# Reading an antibody interface on a glutaredoxin

The surface this antibody Fv covered centred on the cysteine-bearing active-site motif of a glutaredoxin from Bacillota. It took in the loop and helix that carry the motif, a second helical patch with an exposed glutamate, and a neighbouring loop rich in tyrosines.

Target sequence: MKKITAFYLTGCPYCANAKKALKDLIAENPEYGKVEIDWIEETQHPDLVAGHQYYYDPSMFDGFHKLYEAQPGESFEETKANVRRVLDYALKY

Starting antibody: VH: QVQLVQSGAEVKKPGASVKVSCKASGYTFDDYAISWVRQAPGQGIEWMGWIYAEYDETNYAQKVQGRVTMTTDRSTSTAYMDLRSLRSDDTAVYYCARKSDDDDYYPIAGASLAVWGQGTTVTVSS VL: DVVMTQSPLSLPVTLGQPASISCRSSQSVVRPRGDNMLNWFQQRPGQSPRRLIYKASNRSSGVPDRFSGSGSGTDFTLKISRVEAEDVGFYYCMQGYQSRSTFGGGTKVEIK

Here is the predicted structure of the unmutated complex.
């Protein structure tokens, strides 16, 4: 099972949607709750951000491998589908 | 046209509270945070915080933490700033503001302040 | 909180001449992909503030091209290429990267 790193910003609506989607997904399938996600606030940890290639928040990584990056205009349902894919990935490997 | 219209001037005594309103129009209220700043007479601009109605999320400046509550009424597209335990150094013009639509990504609710209300003068005197 | 320091505090200028205002932050306000989360505002006497510049160098809609912003990281500059009478007032920088936004102390621009 892979540990996931998720970069976010306080006050970012896409980040809020991703966190809400995560809660909903865990409620629907408790197995998703086994996935360790390390939420890193971008401004507080520039050393941890270093070397990760992303522009939009949130962005989710396995190490330096980007699994998901939010895009402007994403709906909540699109965000939820993307977060589910990250969780499925983490559980599979 | 995006507009932010604020409530009228207030005169208060030390120890009282004030609640300033900011009615928004011309956009989907839930899509944008409302930021609050203030400006004491003859002084610069001080950021107070923001509220994001969609997520009921707030962030307050350290100087006013514990004395300020920001709320919204989504049915009337109105943001409120409630400042308690007023002191004479809370005398200021209070502004609400929000970011612009002309940037396709601005990652933080209070990252920029493109649209401003007209201001609300709050005077705290004994 | 990030401290924003402006200089000069007062800037008397001759009409038609250039003006330059400096803003320094106590911490970097640049994002990983290089966006500088630095804003410039103008406040004319008796008016609400008006945003001139966002992301350090982008002019807001309706702002004359005589205004320009530059800089990166912790050092930023607002320039007015040819000062006009309507440019009198106060100018403020603001960082919007840290979750608690902070303003510079302001620069008064006046015609000498």
């Amino acid at each position: 099972m892979k540990k996931i790193t998720a970069f976010y910003l306080t006050g970012c609506p896409y980040c809020a949607n991703a966190k809400k989607a995560l809660k909903d997904l865990i409620a629907e399938n408790p197995e998703y709750g086994k996935v360790e996600i390390d939420w890193i606030e971008e401004t507080q940890h520039p050393d941890l951000v270093a070397g990760h290639q992303y522009y939009y928040d949130p962005s989710m990584f396995d190490g330096f491998h980007k699994l998901y990056e939010a895009q402007p205009g994403e709906s909540f349902e699109e965000t939820k589908a993307n977060v589910r894919r990250v969780l499925d990935y983490a559980l599979k490997y | 046209q995006v507009q932010l219209v604020q409530s009228g001037a207030e005169v208060k005594k030390p120890g009282a509270s004030v609640k300033v309103s900011c009615k928004a129009s011309g956009y989907t209220f839930d899509d944008y945070a409302i930021s609050w700043v203030r400006q004491a007479p003859g002084q610069g601009i001080e950021w107070m915080g923001w509220i994001y109605a969609e997520y009921d999320e707030t962030n307050y400046a350290q100087k006013v933490q514990g004395r300020v509550t920001m709320t919204t009424d989504r049915s009337t597209s109105t943001a409120y700033m409630d400042l308690r335990s007023l002191r004479s150094d809370d005398t200021a013009v209070y502004y609400c503001a929000r970011k612009s639509d002309d940037d396709d990504y601005y990652p933080i609710a209070g990252a920029s302040l493109a649209v401003w209300g007209q201001g609300t003068t709050v005077t705290v005197s004994s | 909180d990030v401290v924003m320091t402006q200089s000069p505090l007062s800037l008397p200028v001759t009409l038609g001449q250039p003006a330059s205002i400096s803003c320094r932050s106590s911490q970097s306000v640049v994002r990983p992909r290089g966006d500088n989360m630095l804003n410039w505002f103008q406040q004319r006497p008796g008016q609400s503030p008006r945003r001139l510049i966002y992301k350090a160098s982008n002019r807001s809609s309706g702002v004359p091209d005589r205004f320009s912003g530059s800089g990166s990281g912790t050092d930023f500059t607002l320039k007015i290429s040819r000062v006009e009478a309507e440019d009198v007032g106060f100018y403020y920088c603001m960082q919007g990267y840290q979750s608690r936004s902070t303003f510079g102390g302001g620069t008064k621009v006046e015609i000498k």

All structures and outcomes here are model predictions, not experimental results. Numbering runs sequentially along each chain, without an antibody numbering scheme, and binder residues are labelled heavy or light. Each candidate was built on the current lead, initially the starting antibody, and compared with it.

## Around the footprint

The first candidate combined heavy Y55K and light D35E. Heavy Y55, in CDR-H2, lay against target P13, A16 and N17 and hydrogen-bonded to N17. Light D35, in CDR-L1, hydrogen-bonded to target Y55. The variant's predicted affinity sank below the current lead's. The lysine only grazed target A16, and the glutamate found no lasting partner, so either substitution could have been responsible.

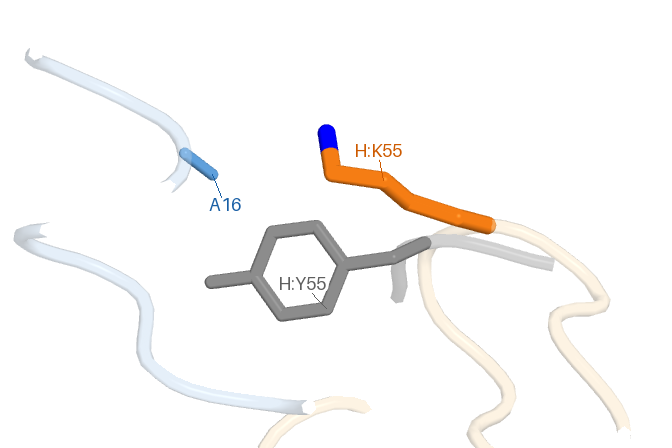
Heavy Y55K near target A16, with the old binder overlaid on the new pose, the old side chain gray, the new one orange and the target blue. These views use one predicted model apiece and draw its polar contacts as dashes; the discussion ignores those that don't recur across predictions.

Next came heavy I108E in CDR-H3 and light S99V in CDR-L3, replacing residues that rested on target L9 and T10, respectively. The short version: likely much worse binding. No reliable pose emerged. Putting a charge against leucine may have been costly, but its effect could not be separated from the valine's.

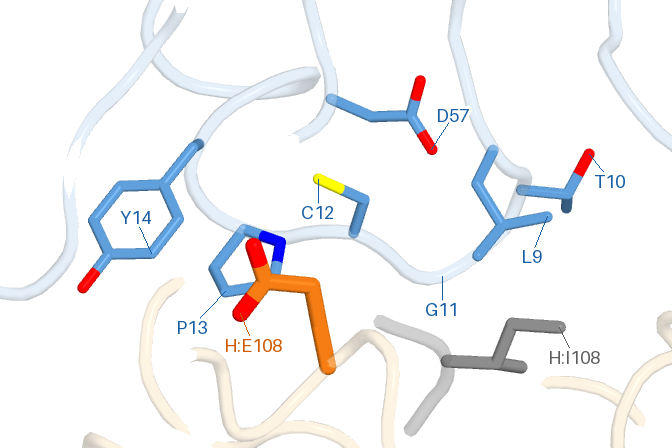
Heavy I108E with target L9 through Y14 and D57.

Light K55F changed a CDR-L2 residue that only brushed target Y55. It came with light Y97L, replacing a CDR-L3 tyrosine that sat against target E42 and T43 and hydrogen-bonded to E42. Carrying both, the antibody was predicted to bind far worse than the current lead. Its placement was too uncertain to read contacts from, although leucine lacks the hydroxyl that bond required.

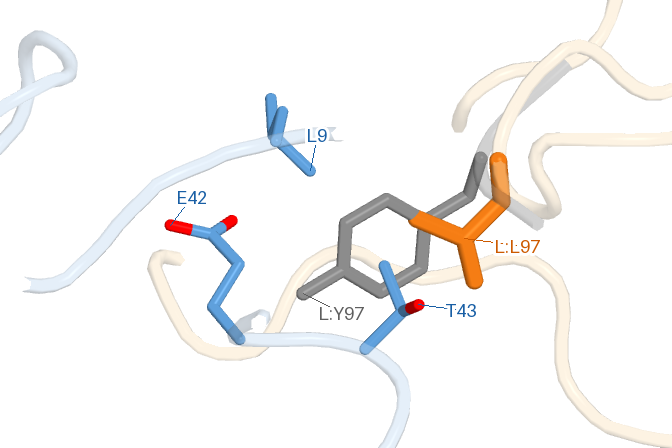
Light Y97L with target L9, E42 and T43.

## The heavy chain and the active-site loop

Heavy K99G removed a side chain at the base of CDR-H3 that had no consistent contact with the target. For this variant, predicted binding improved, and it became the current lead. The glycine did not engage the target either. Elsewhere, light Y97 gained contact with target L9, while heavy Y105 left target Y55. Losing the lysine may have let the loop settle differently, but the contacts offered no clear explanation.

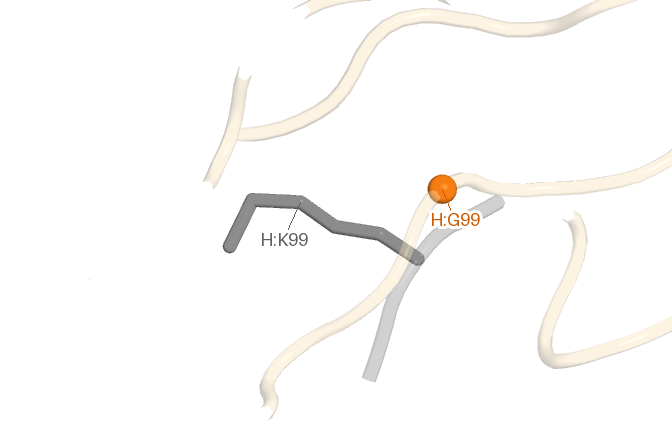
Heavy K99G, with no target residue near enough to be drawn.

On that background, heavy D104E was paired with heavy A109K. The aspartate skimmed target Y56, while the alanine nestled against target G11, joined to it by a hydrogen bond between backbones. Affinity was estimated to be far lower than the current lead's. The glutamate gained a hydrogen bond to target Y55, but the backbone bond vanished, and heavy I108 and light Y97 both came off target L9. Lysine was probably too bulky for so close an approach.

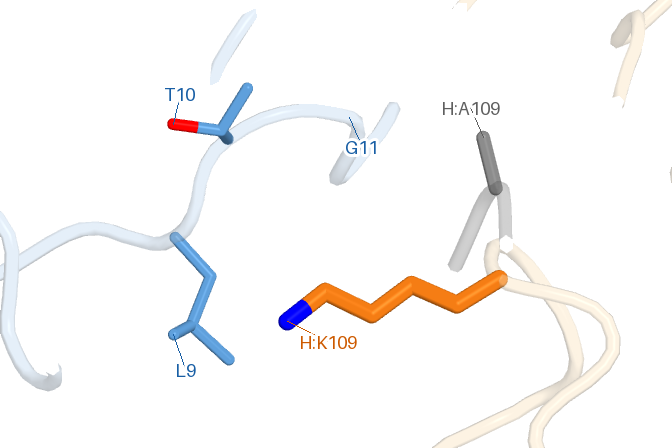
Heavy A109K with target L9, T10 and G11.

Another candidate joined heavy E54K, at a CDR-H2 position without a regular target partner, to heavy P107G, whose proline leaned on target P13. Its predicted affinity rose above the current lead's, and both substitutions were carried forward alongside heavy K99G. The lysine stayed unengaged, the glycine only brushed target G11 and P13, and heavy D102 gained a hydrogen bond to target Y14. A more flexible CDR-H3 may have allowed that bond, though the charge reversal could also have contributed.

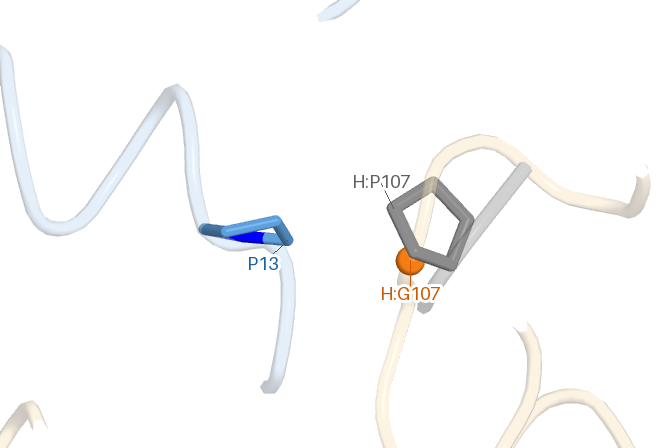
Heavy P107G beside target P13.

Heavy Y55V was then tried with light Y97L. In the current lead, the heavy tyrosine covered target P13 and A16, and the light one touched target L9, E42 and T43, still hydrogen-bonding to E42. In short, binding was likely much worse. The antibody shifted: valine met target A16 and K20, leucine kept only target T43, and heavy I108 and A109 lost their packing on target L9 and G11. The smaller side chains seemed unable to hold the original arrangement.

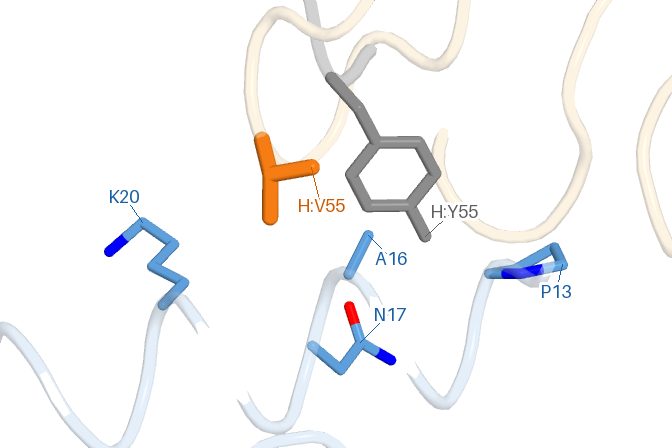
Heavy Y55V with target P13, A16, N17 and K20.

Heavy A109P revisited the alanine bonded to target G11, together with light G34E at a glycine that lightly touched target Y55. With these substitutions, the antibody was expected to bind far worse than the current lead. The modelling gave no dependable pose. Proline has no backbone NH and restricts loop shape, so it may have disrupted the pairing with target G11. Replacing the glycine could also have strained CDR-L1.

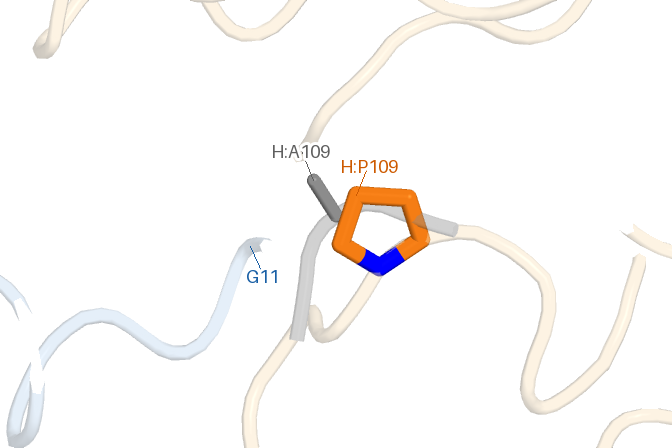
Heavy A109P beside target G11.

## The light chain and the tyrosine-rich loop

Heavy G99I, at a position still off the interface, accompanied light P32R, whose proline sat against target E42, V49 and Y54. For this variant, binding probably stayed about the same, and the current lead was kept. The isoleucine made no stable target contact. The arginine lay along target V49, Y54 and Y55 and hydrogen-bonded to the backbone of target H52 and Y54. Losses may have offset those gains, including the salt bridge from light R31 to target E42 and the bond from heavy D102 to target Y14.

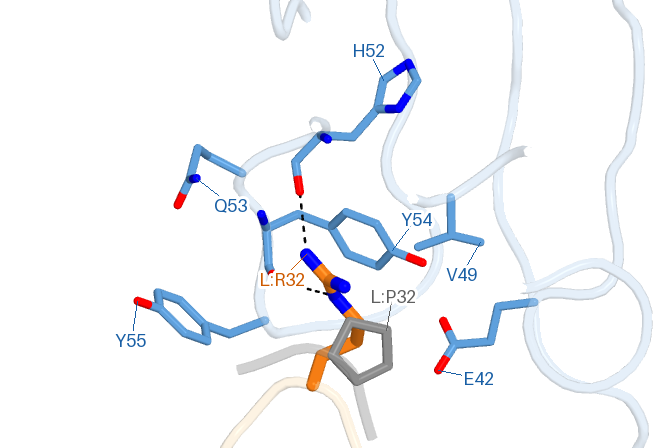
Light P32R with target E42, V49 and H52 through Y55.

Light R31Q and light Y97R changed residues that shared target E42. The arginine formed salt bridges with target E42 and D57 and bonded to the backbone of target Y55, while the tyrosine supplied its hydrogen bond and packing. Estimated affinity was far lower than the current lead's. The new arginine did form a salt bridge with target E42, but the glutamine held on to nothing. Relocating the positive charge apparently could not rebuild the original network.

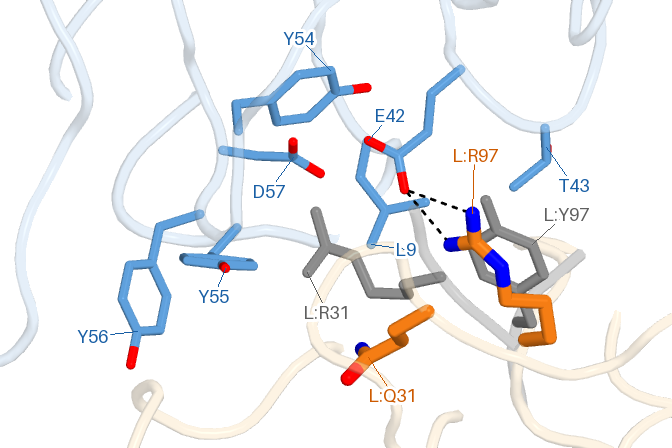
Light Y97R and R31Q with target L9, E42, T43 and Y54 through D57.

## The active-site helix and the acidic patch

Heavy Y52N and heavy Y55F altered CDR-H2 tyrosines that both rested on target P13, with heavy Y55 also reaching target A16. The variant's predicted affinity fell far below the current lead's. Phenylalanine still covered target P13, A16 and N17, whereas asparagine scarcely reached target G11 and P13. That suggested the ring at heavy 52 mattered, since aromatic faces pack well against proline, though neither substitution was tested alone.

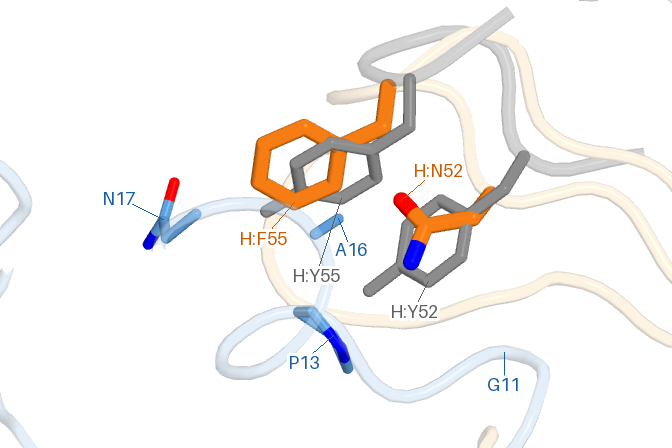
Heavy Y55F and Y52N with target G11, P13, A16 and N17.

Heavy Y55P, on its own, replaced the tyrosine over target P13 and A16. The short version: likely worse binding. Proline touched those same residues, so the contacts alone did not explain the drop. Its smaller surface or constrained backbone may have fitted less well.

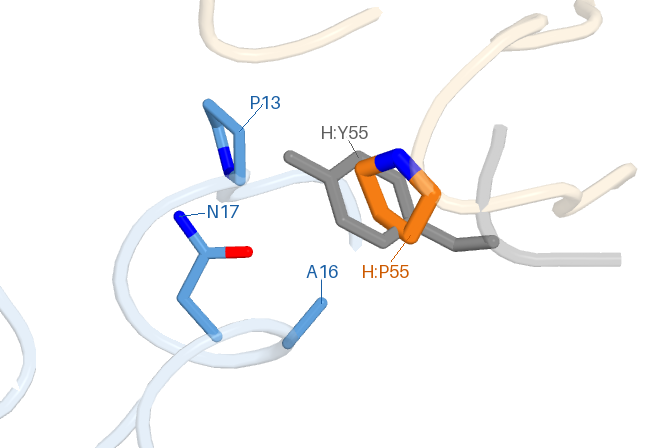
Heavy Y55P with target P13, A16 and N17.

Light R31E reversed the charge of the arginine bridging target E42 and D57. Carrying it, the antibody was predicted to bind far worse than the current lead. The glutamate merely grazed target Y55, the salt bridges were gone, and light P32 and R33 lost contact with target V49 and Q53, respectively. Repulsion from the acidic patch probably added to the damage.

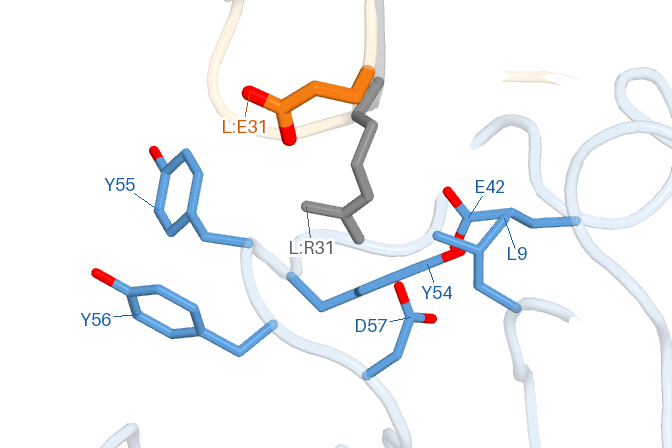
Light R31E with target L9, E42 and Y54 through D57.

Heavy Y52D replaced the ring on target P13, alongside light M37I at a CDR-L1 position with no persistent target contact. For this variant, predicted binding deteriorated sharply. Neither new residue engaged the target, and heavy Y106 lost its contact with target Y56. This again pointed to a need for the ring at heavy 52, although an indirect effect of the isoleucine remained possible.

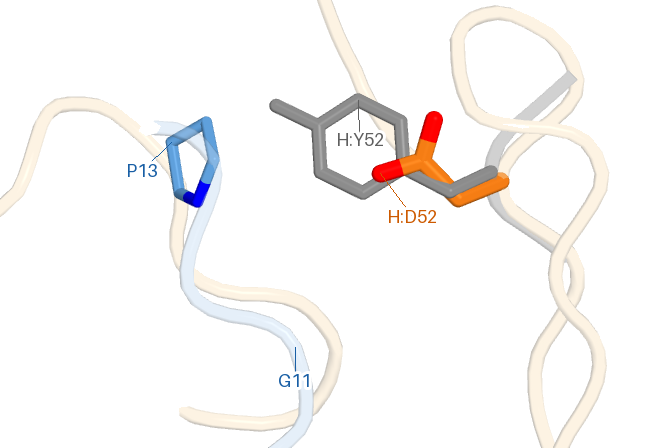
Heavy Y52D with target G11 and P13.

Heavy N59S shortened a CDR-H2 residue that only just reached target T10. Its affinity was estimated to be lower than the current lead's. Serine lost that touch, and other contacts went too: heavy D102 with target Y14, heavy I108 with target L9, and light P32 with target Y54. The asparagine may have helped position the surrounding loops.

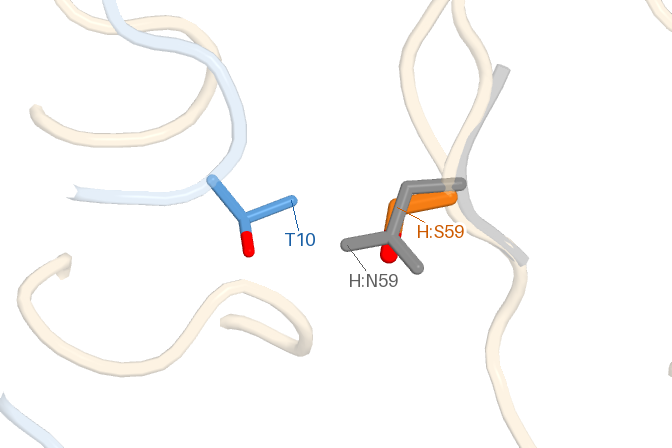
Heavy N59S beside target T10.

## The whole interface

The best design carried heavy E54K, K99G and P107G with an unchanged light chain. It was predicted to bind far better than the starting antibody, and its interface was modelled with confidence.

Best design: VH: QVQLVQSGAEVKKPGASVKVSCKASGYTFDDYAISWVRQAPGQGIEWMGWIYAKYDETNYAQKVQGRVTMTTDRSTSTAYMDLRSLRSDDTAVYYCARGSDDDDYYGIAGASLAVWGQGTTVTVSS VL: DVVMTQSPLSLPVTLGQPASISCRSSQSVVRPRGDNMLNWFQQRPGQSPRRLIYKASNRSSGVPDRFSGSGSGTDFTLKISRVEAEDVGFYYCMQGYQSRSTFGGGTKVEIK

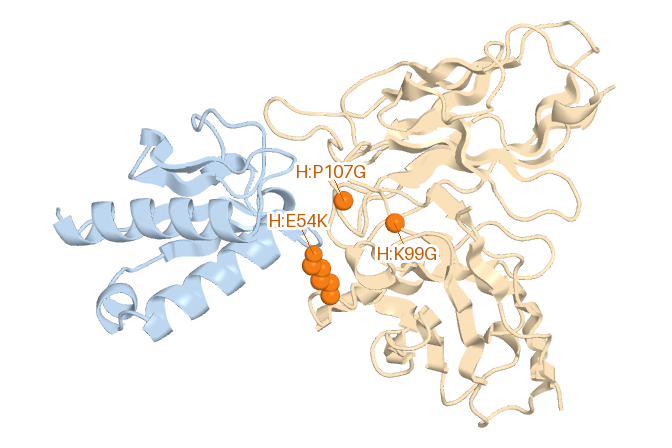
The whole complex, with the target pale blue, the binder pale orange and the side chains that differ from the start as orange spheres.

On the light chain, the predictions favored arginine at 31, facing target E42 and D57, and tyrosine at 97, combining packing with a hydrogen bond to target E42. On the heavy chain, they favored tyrosines at 52 and 55 over target P13, asparagine at 59, a hydrophobic residue at 108 against target L9, and a small alanine at 109 paired with the backbone of target G11. Single substitutions supported light 31 and heavy 55 and 59, while the other preferences were inferred from pairs.

The predictions argued against a negative charge facing the acidic patch, bulk or proline beside target G11, and trading the interface's aromatic rings for smaller side chains. They favored keeping those anchors while adjusting the heavy chain around them: glycine in place of lysine at 99, and glycine at 107 together with lysine at 54.